Substitutions in a nanobody designed against acylphosphatase

The target is an acylphosphatase from Geobacteraceae, with this sequence: MPISKRILVKGFVQGVSYRKQTEQVARRLNVKGWVRNVSDGSVEACFEGDEKAVNAVIAWCAFGPKKGRVDEVQILNTAFGSRFSDFSIREDRKAV

The starting binder is this nanobody, numbered sequentially along its chain: QVQLVESGGRLVQTGGSLRLSCAASGDISLIEEMGWFRQAPGKEREFVAAIIIRRGVKYYADSVAGRFTISRDNAKNTVALQMNSLKPEDTAIYYCAAGRMRRGFLDFEYWGQGTQVTVSS

The predicted pose of the binder on its target:
Amino acid sequence: MPISKRILVKGFVQGVSYRKQTEQVARRLNVKGWVRNVSDGSVEACFEGDEKAVNAVIAWCAFGPKKGRVDEVQILNTAFGSRFSDFSIREDRKAV
Amino acid sequence: QVQLVESGGRLVQTGGSLRLSCAASGDISLIEEMGWFRQAPGKEREFVAAIIIRRGVKYYADSVAGRFTISRDNAKNTVALQMNSLKPEDTAIYYCAAGRMRRGFLDFEYWGQGTQVTVSS
Repeated sequence: MPISKRILVKGFVQGVSYRKQTEQVARRLNVKGWVRNVSDGSVEACFEGDEKAVNAVIAWCAFGPKKGRVDEVQILNTAFGSRFSDFSIREDRKAV
Repeated sequence: QVQLVESGGRLVQTGGSLRLSCAASGDISLIEEMGWFRQAPGKEREFVAAIIIRRGVKYYADSVAGRFTISRDNAKNTVALQMNSLKPEDTAIYYCAAGRMRRGFLDFEYWGQGTQVTVSS
């Protein structure tokens, strides 16, 4: 059964190709959803797909690009219901 | 084989603070991540926090982010959970867990006996 997970990634994660590499990993694993920068310096993502694949993308997100540094990952409540047809990089979100 | 021993659970008032500790012993090479889960009466066990031992990367459930802090002691194979701004909803048995990351995301192999945390209004 497909699952949906939403995460917030904190650290030195913007300006280090985090979103681009997240997209590459998600597409390789056939995971749908999105990733975006947040104005407080964090990165937010939503992943939908096969449970093992979604969990593999999230595990990668904890390591991130070599140029960056991941300090913390928050696991947000699972968004239910939306079916994504692709994986995209979304417009930046304002914090708060 | 790994043994985990939790300590620090007790009764506290709403808004209070509490620090839980978990000591690991046995074959420490089997431990790549450690964390905390909790189970309230009548509810399923839920994830609270975890730390990747070598990298120090921390994970938190949304319900505790900003209030709880997981940390480790490099010399003693011990992790702690500092719990601040406690709410009655935090009442649960808290279990320490540990394992290898290659099993899966937050899929822990070893579990402690649990320590009771009760938050009164």

All the structures and binding outcomes here are computed predictions, and none has been measured.

Is predicted binding to the target worse or better with I52M in the binder's CDR2? Better. The original isoleucine only grazes the target's A62, whereas methionine rests against F63 in the target's helix. Its longer, flexible side chain probably reaches an aromatic surface that the branched isoleucine cannot. I52M is kept, making this the best design so far.

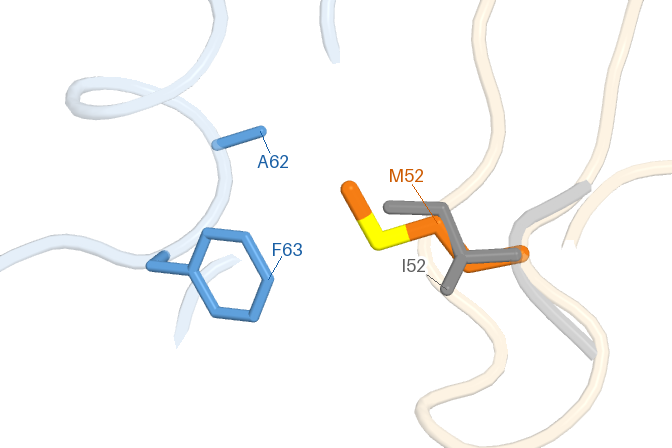
I52M beside the target's A62 and F63, with the old side chain gray, the new one orange and the target's residues blue. The close-ups each come from a single predicted structure, whose polar contacts are dashed; the discussion ignores those that don't recur across predictions.

Consider R55P, also in the binder's CDR2. Does it raise, lower, or preserve predicted binding? It lowers it sharply. Arginine lies against the target's F63 and donates a hydrogen bond to that residue's backbone. Proline still touches F63 but cannot donate the bond. The binder's V57 picks up contacts with the target's A62 and E72, which apparently do not compensate, and R55 stays.

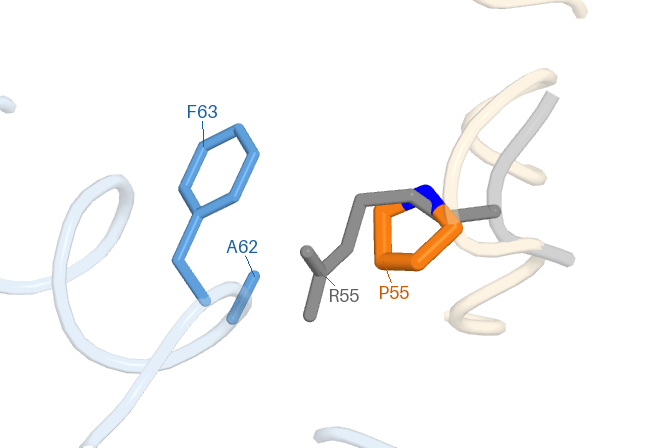
R55P beside the target's A62 and F63.

Hypothetically, would R102T in CDR3 make this binder worse at binding the target or better? Worse, the prediction says. Neither arginine nor threonine makes a lasting contact with the target here, so the contacts do not explain the loss. The substitution is dropped.

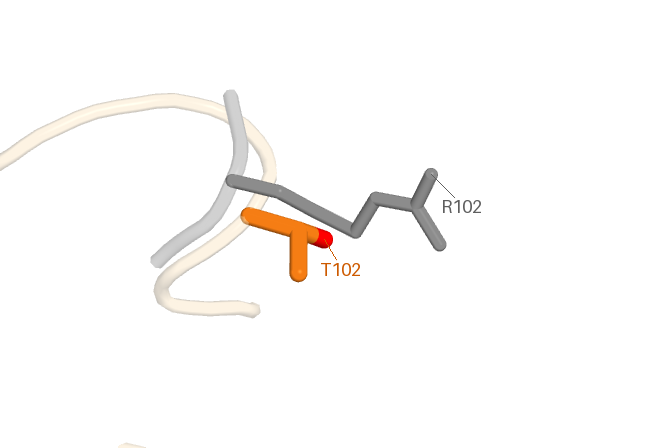
R102T, with no target residue near enough to be drawn.

If the binder's R55S variant were made, would it be expected to lose grip on the target? Yes, its predicted grip would loosen greatly. Serine keeps neither the hydrogen bond nor the packing that arginine has with the target's F63. It can donate hydrogen bonds, but is probably too short to deliver one here. Arginine is retained.

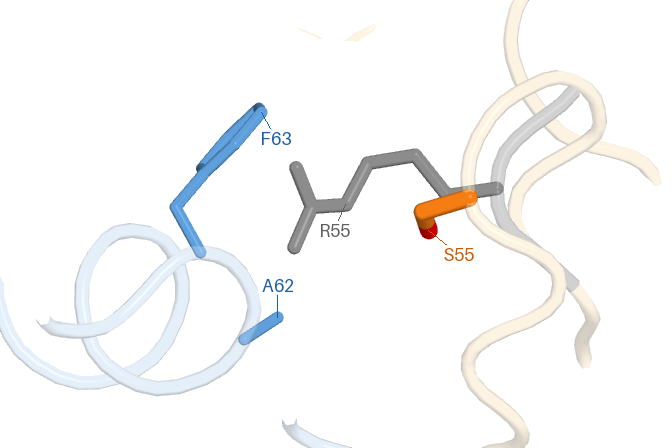
R55S with the target's A62 and F63.

Is the effect of K58N, in the binder's CDR2, on predicted affinity positive, negative, or null? Strongly negative. The backbone of K58 forms hydrogen bonds with the backbone of the target's D71 and V73, much as neighboring strands do in a sheet. With asparagine, the complex cannot be modelled reliably, so there is no telling which contacts survive. Lysine stays.

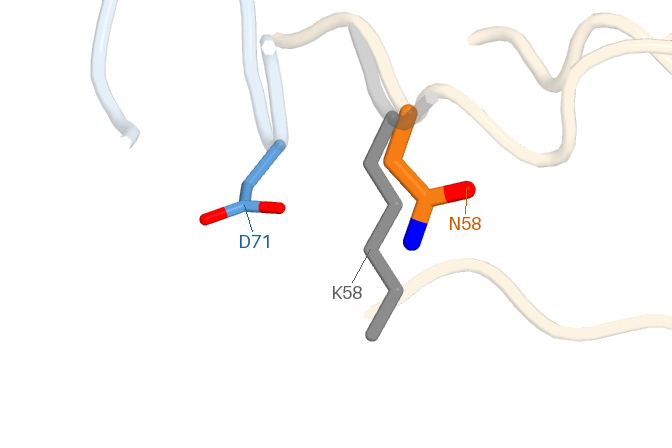
K58N next to the target's D71.

Is predicted binding worse or better with R55N in the binder? Worse. Asparagine only brushes the target's A62 and F63, and arginine's hydrogen bond to the F63 backbone is gone. The loss is smaller than with proline or serine, but again suggests that the position needs a donor with long reach. The design is set aside.

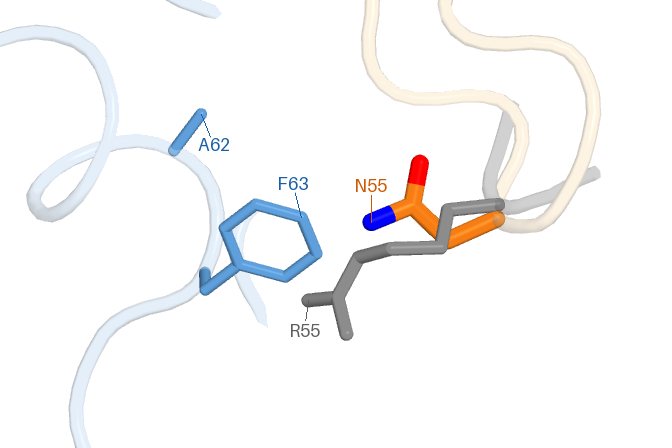
R55N near the target's A62 and F63.

Consider K58Y in the binder. Does it raise, lower, or preserve modelled binding? It lowers it a great deal. Tyrosine makes the same backbone hydrogen bonds to the target's D71 and V73 as lysine, so these cannot account for the difference. Lysine's positive charge may suit the acidic D71 and E72 of the target, although no salt bridge is seen. K58 is retained.

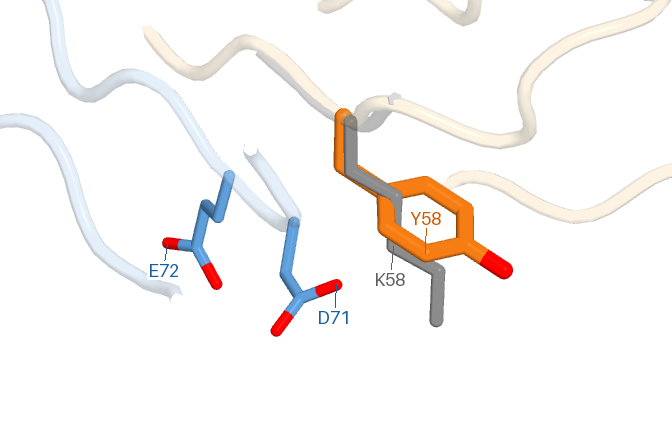
K58Y beside the target's D71 and E72.

Would R55V make this binder worse at binding the target or better? Much worse, by prediction. Short, branched and nonpolar, valine loses both of arginine's interactions with the target's F63 and finds no stable replacement. The binder's M101 gains a contact with the target's A59, but the design is still rejected. All four replacements for R55 lose its hydrogen bond, the likeliest shared cause of their decline.

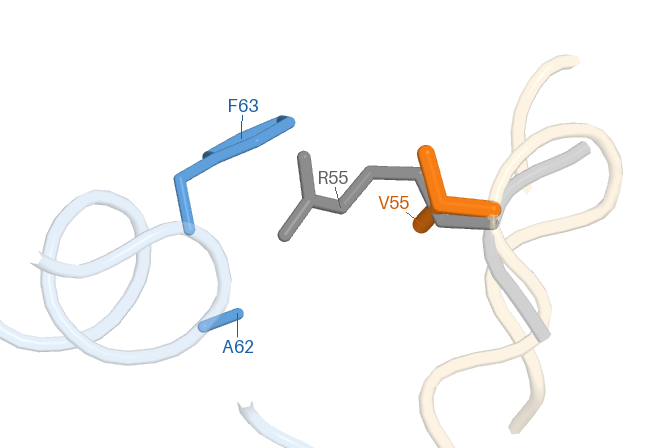
R55V with the target's A62 and F63.

If the binder's K58T variant were made, would it be expected to lose grip? Yes, its modelled grip would loosen, though less than with asparagine or tyrosine. The backbone bonds to the target's D71 and V73 persist. Threonine's liking for strands may soften the loss, but all three replacements remove a positive charge beside an acidic stretch of the target, which could be why none matches lysine. K58T is discarded.

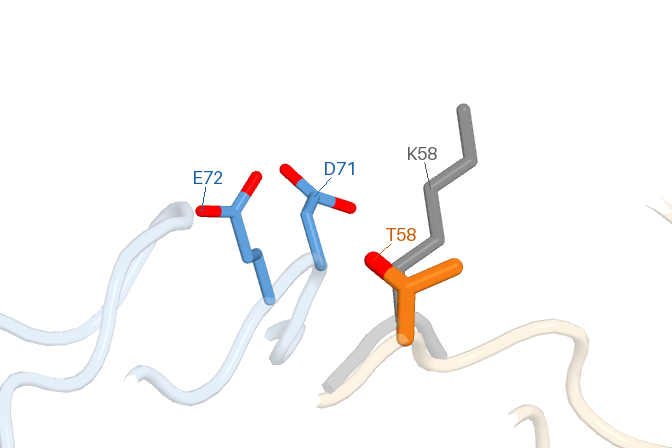
K58T beside the target's D71 and E72.

Is the effect of Y59T, in the binder's CDR2, on predicted affinity positive, negative, or null? Roughly null. Tyrosine sits against the target's A62 and V73, while threonine keeps V73 and exchanges A62 for I75. One nonpolar contact seems to stand in for another, suggesting that the aromatic ring is not essential. With nothing gained, Y59 stays.

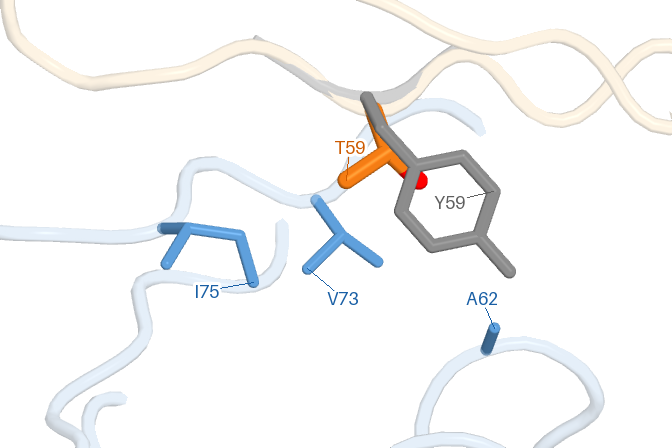
Y59T among the target's A62, V73 and I75.

Is predicted binding worse or better with V57I in the binder's CDR2? Worse. Isoleucine leans on the target's V70 just as valine does, but the binder's R55 loses its hydrogen bond to the backbone of the target's F63. The extra carbon may nudge the loop enough to disturb that bond. The substitution is not kept.

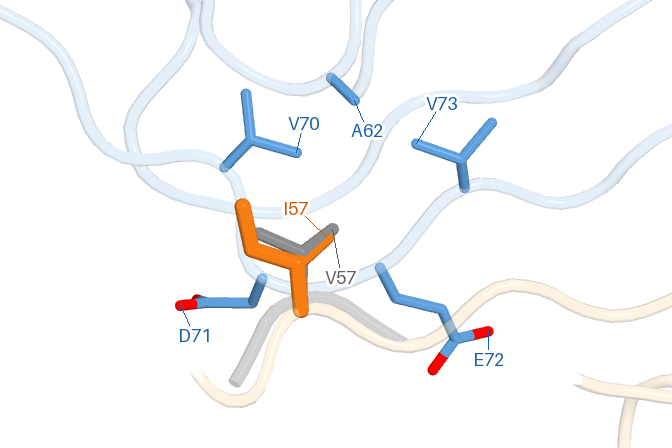
V57I with the target's A62, V70, D71, E72 and V73.

Consider F105L in the binder's CDR3. Does it raise, lower, or preserve predicted binding? It lowers it. Phenylalanine nestles against the target's helical N55 and I58 and against I75 on the strand. Leucine only skims the target's N55, I58 and A59, and loses I75. Although hydrophobic, it seems too small to span helix and strand, and F105 stays.

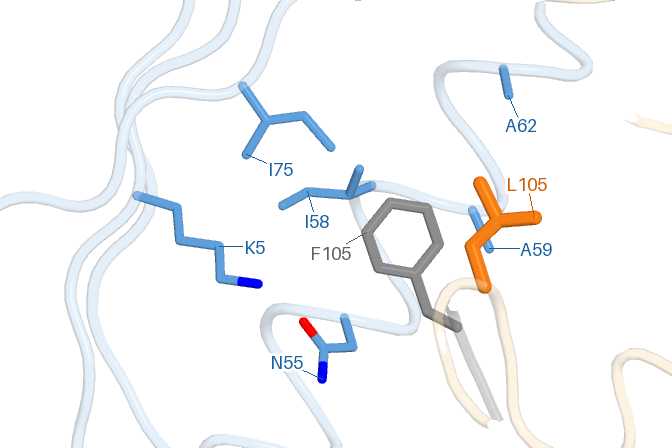
F105L with the target's K5, N55, I58, A59, A62 and I75.

Hypothetically, would F105D make this binder worse at binding the target or better? Far worse, according to the prediction. Of phenylalanine's partners on the target, aspartate keeps only N55, giving up I58 and I75. A short, charged side chain that prefers water is probably a poor match for those two isoleucines. This design is also dropped.

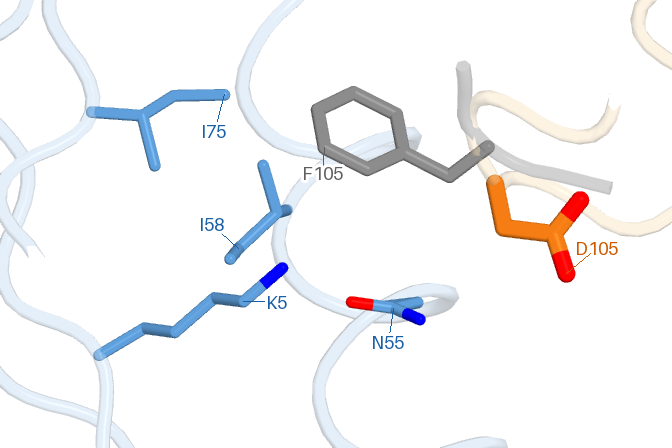
F105D with the target's K5, N55, I58 and I75.

If the binder's V57T variant were made, would it be expected to lose grip on the target? No, its predicted grip would tighten. Threonine preserves valine's contact with the target's V70 and adds a hydrogen bond to the V70 backbone. It has nearly valine's shape, with a hydroxyl in place of one methyl, so it likely gains the bond without the extra bulk of isoleucine. V57T joins I52M in the best design so far.

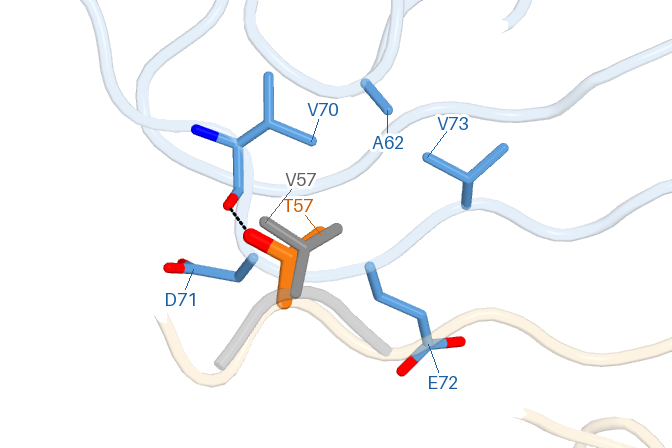
V57T with the target's A62, V70, D71, E72 and V73.

Is the effect of the binder's F105Y on predicted affinity positive, negative, or null? Strongly negative. In the best design so far, phenylalanine touches the target's N55, I58, A59 and I75, and tyrosine keeps all but A59. That modest change hardly explains so large a drop. The added hydroxyl may be costly to bury on a mostly nonpolar patch, which would agree with aspartate faring worse than leucine. Phenylalanine is retained.

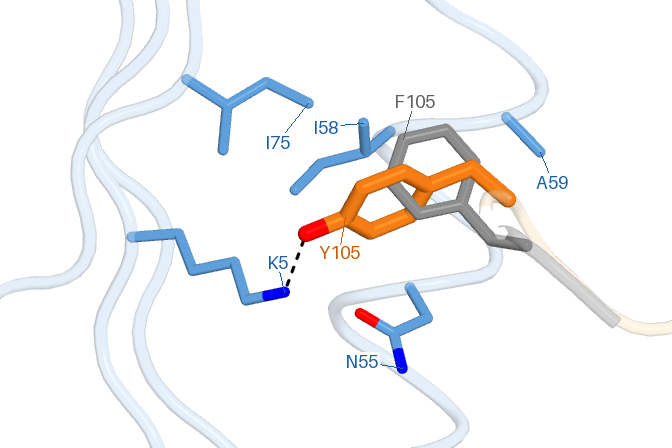
F105Y with the target's K5, N55, I58, A59 and I75.

Is predicted binding worse or better with R102T, now that the binder also carries V57T? Much worse. Once again, neither residue at 102 holds a contact with the target, but this time the binder's M52 and M101 both lose touch with the target's F63. Arginine may help shape CDR3 and so position the residues around it, an indirect role that could fit both losses. R102 stays.

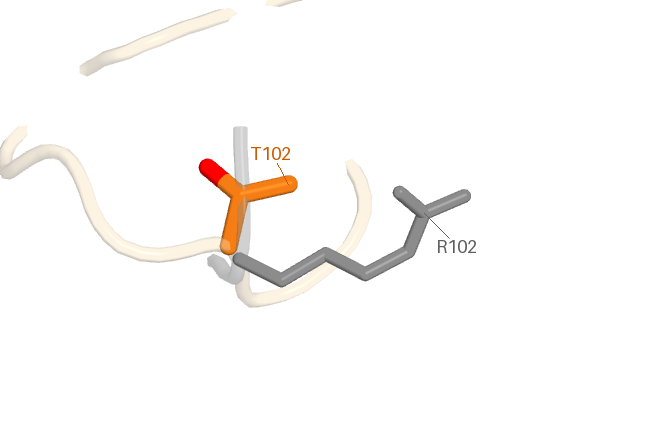
R102T in the design carrying V57T, with no target residue within drawing range.

Consider L106I in the binder's CDR3. Does it raise, lower, or preserve predicted binding? It lowers it severely. Leucine makes only a glancing contact with the target's I75, and the isoleucine variant yields no trustworthy bound structure. Branching closer to the backbone might disturb the loop next to the binder's F105, but the contacts cannot settle the cause. Leucine is kept.

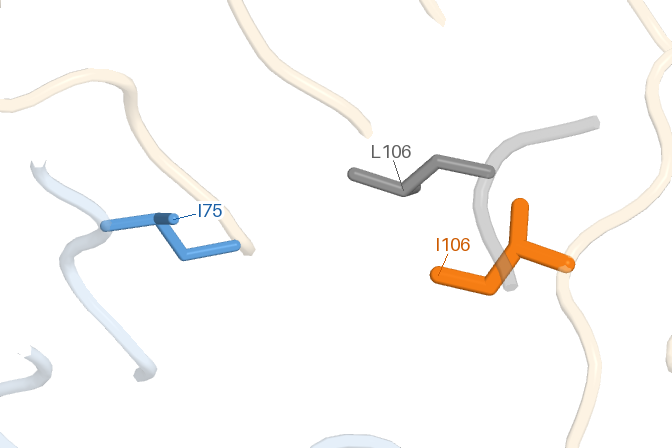
L106I laid onto the earlier design's pose, beside the target's I75.

The best design overall carries I52M and V57T. It is predicted to bind far better than the starting nanobody, although its modelled interface is only moderately certain. Its sequence is: QVQLVESGGRLVQTGGSLRLSCAASGDISLIEEMGWFRQAPGKEREFVAAIMIRRGTKYYADSVAGRFTISRDNAKNTVALQMNSLKPEDTAIYYCAAGRMRRGFLDFEYWGQGTQVTVSS

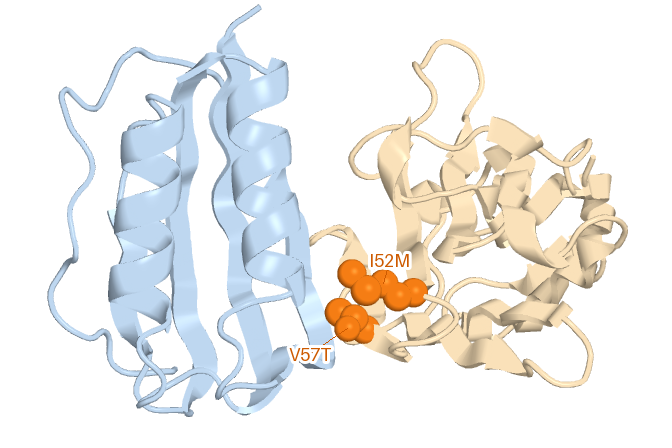
The whole final complex, with the target pale blue, the binder pale orange and the side chains that differ from the start as orange spheres.

The predictions favor a binder that holds both the target's strand from V70 to L76 and the helical surface beside it. Along the strand, the binder's K58, Y60 and D62 make backbone hydrogen bonds to the target's D71, V73 and I75. The binder's Y60, D62 and A65 also touch the target's E72, L76 and Q74, though these three binder positions are untested. Binder position 57 does best with threonine, small and able to bond to the target's V70 backbone. Position 58 favors lysine, possibly for its charge, while 59 accepts tyrosine or threonine.

On the helical side, the predictions favor surrounding the target's F63 with the binder's M52, M101 and R55: flexible nonpolar side chains, plus a long donor that reaches the F63 backbone. The patch formed by the target's N55, I58, A59 and I75 is best served by phenylalanine at binder position 105.

The changes that the predictions disfavor in the binder are shortening R55, removing the lysine at 58, adding bulk at 57, and making 105 smaller or more polar. They also favor leaving R102 and L106 in place, since replacing either weakens predicted binding even though they have little or no contact with the target.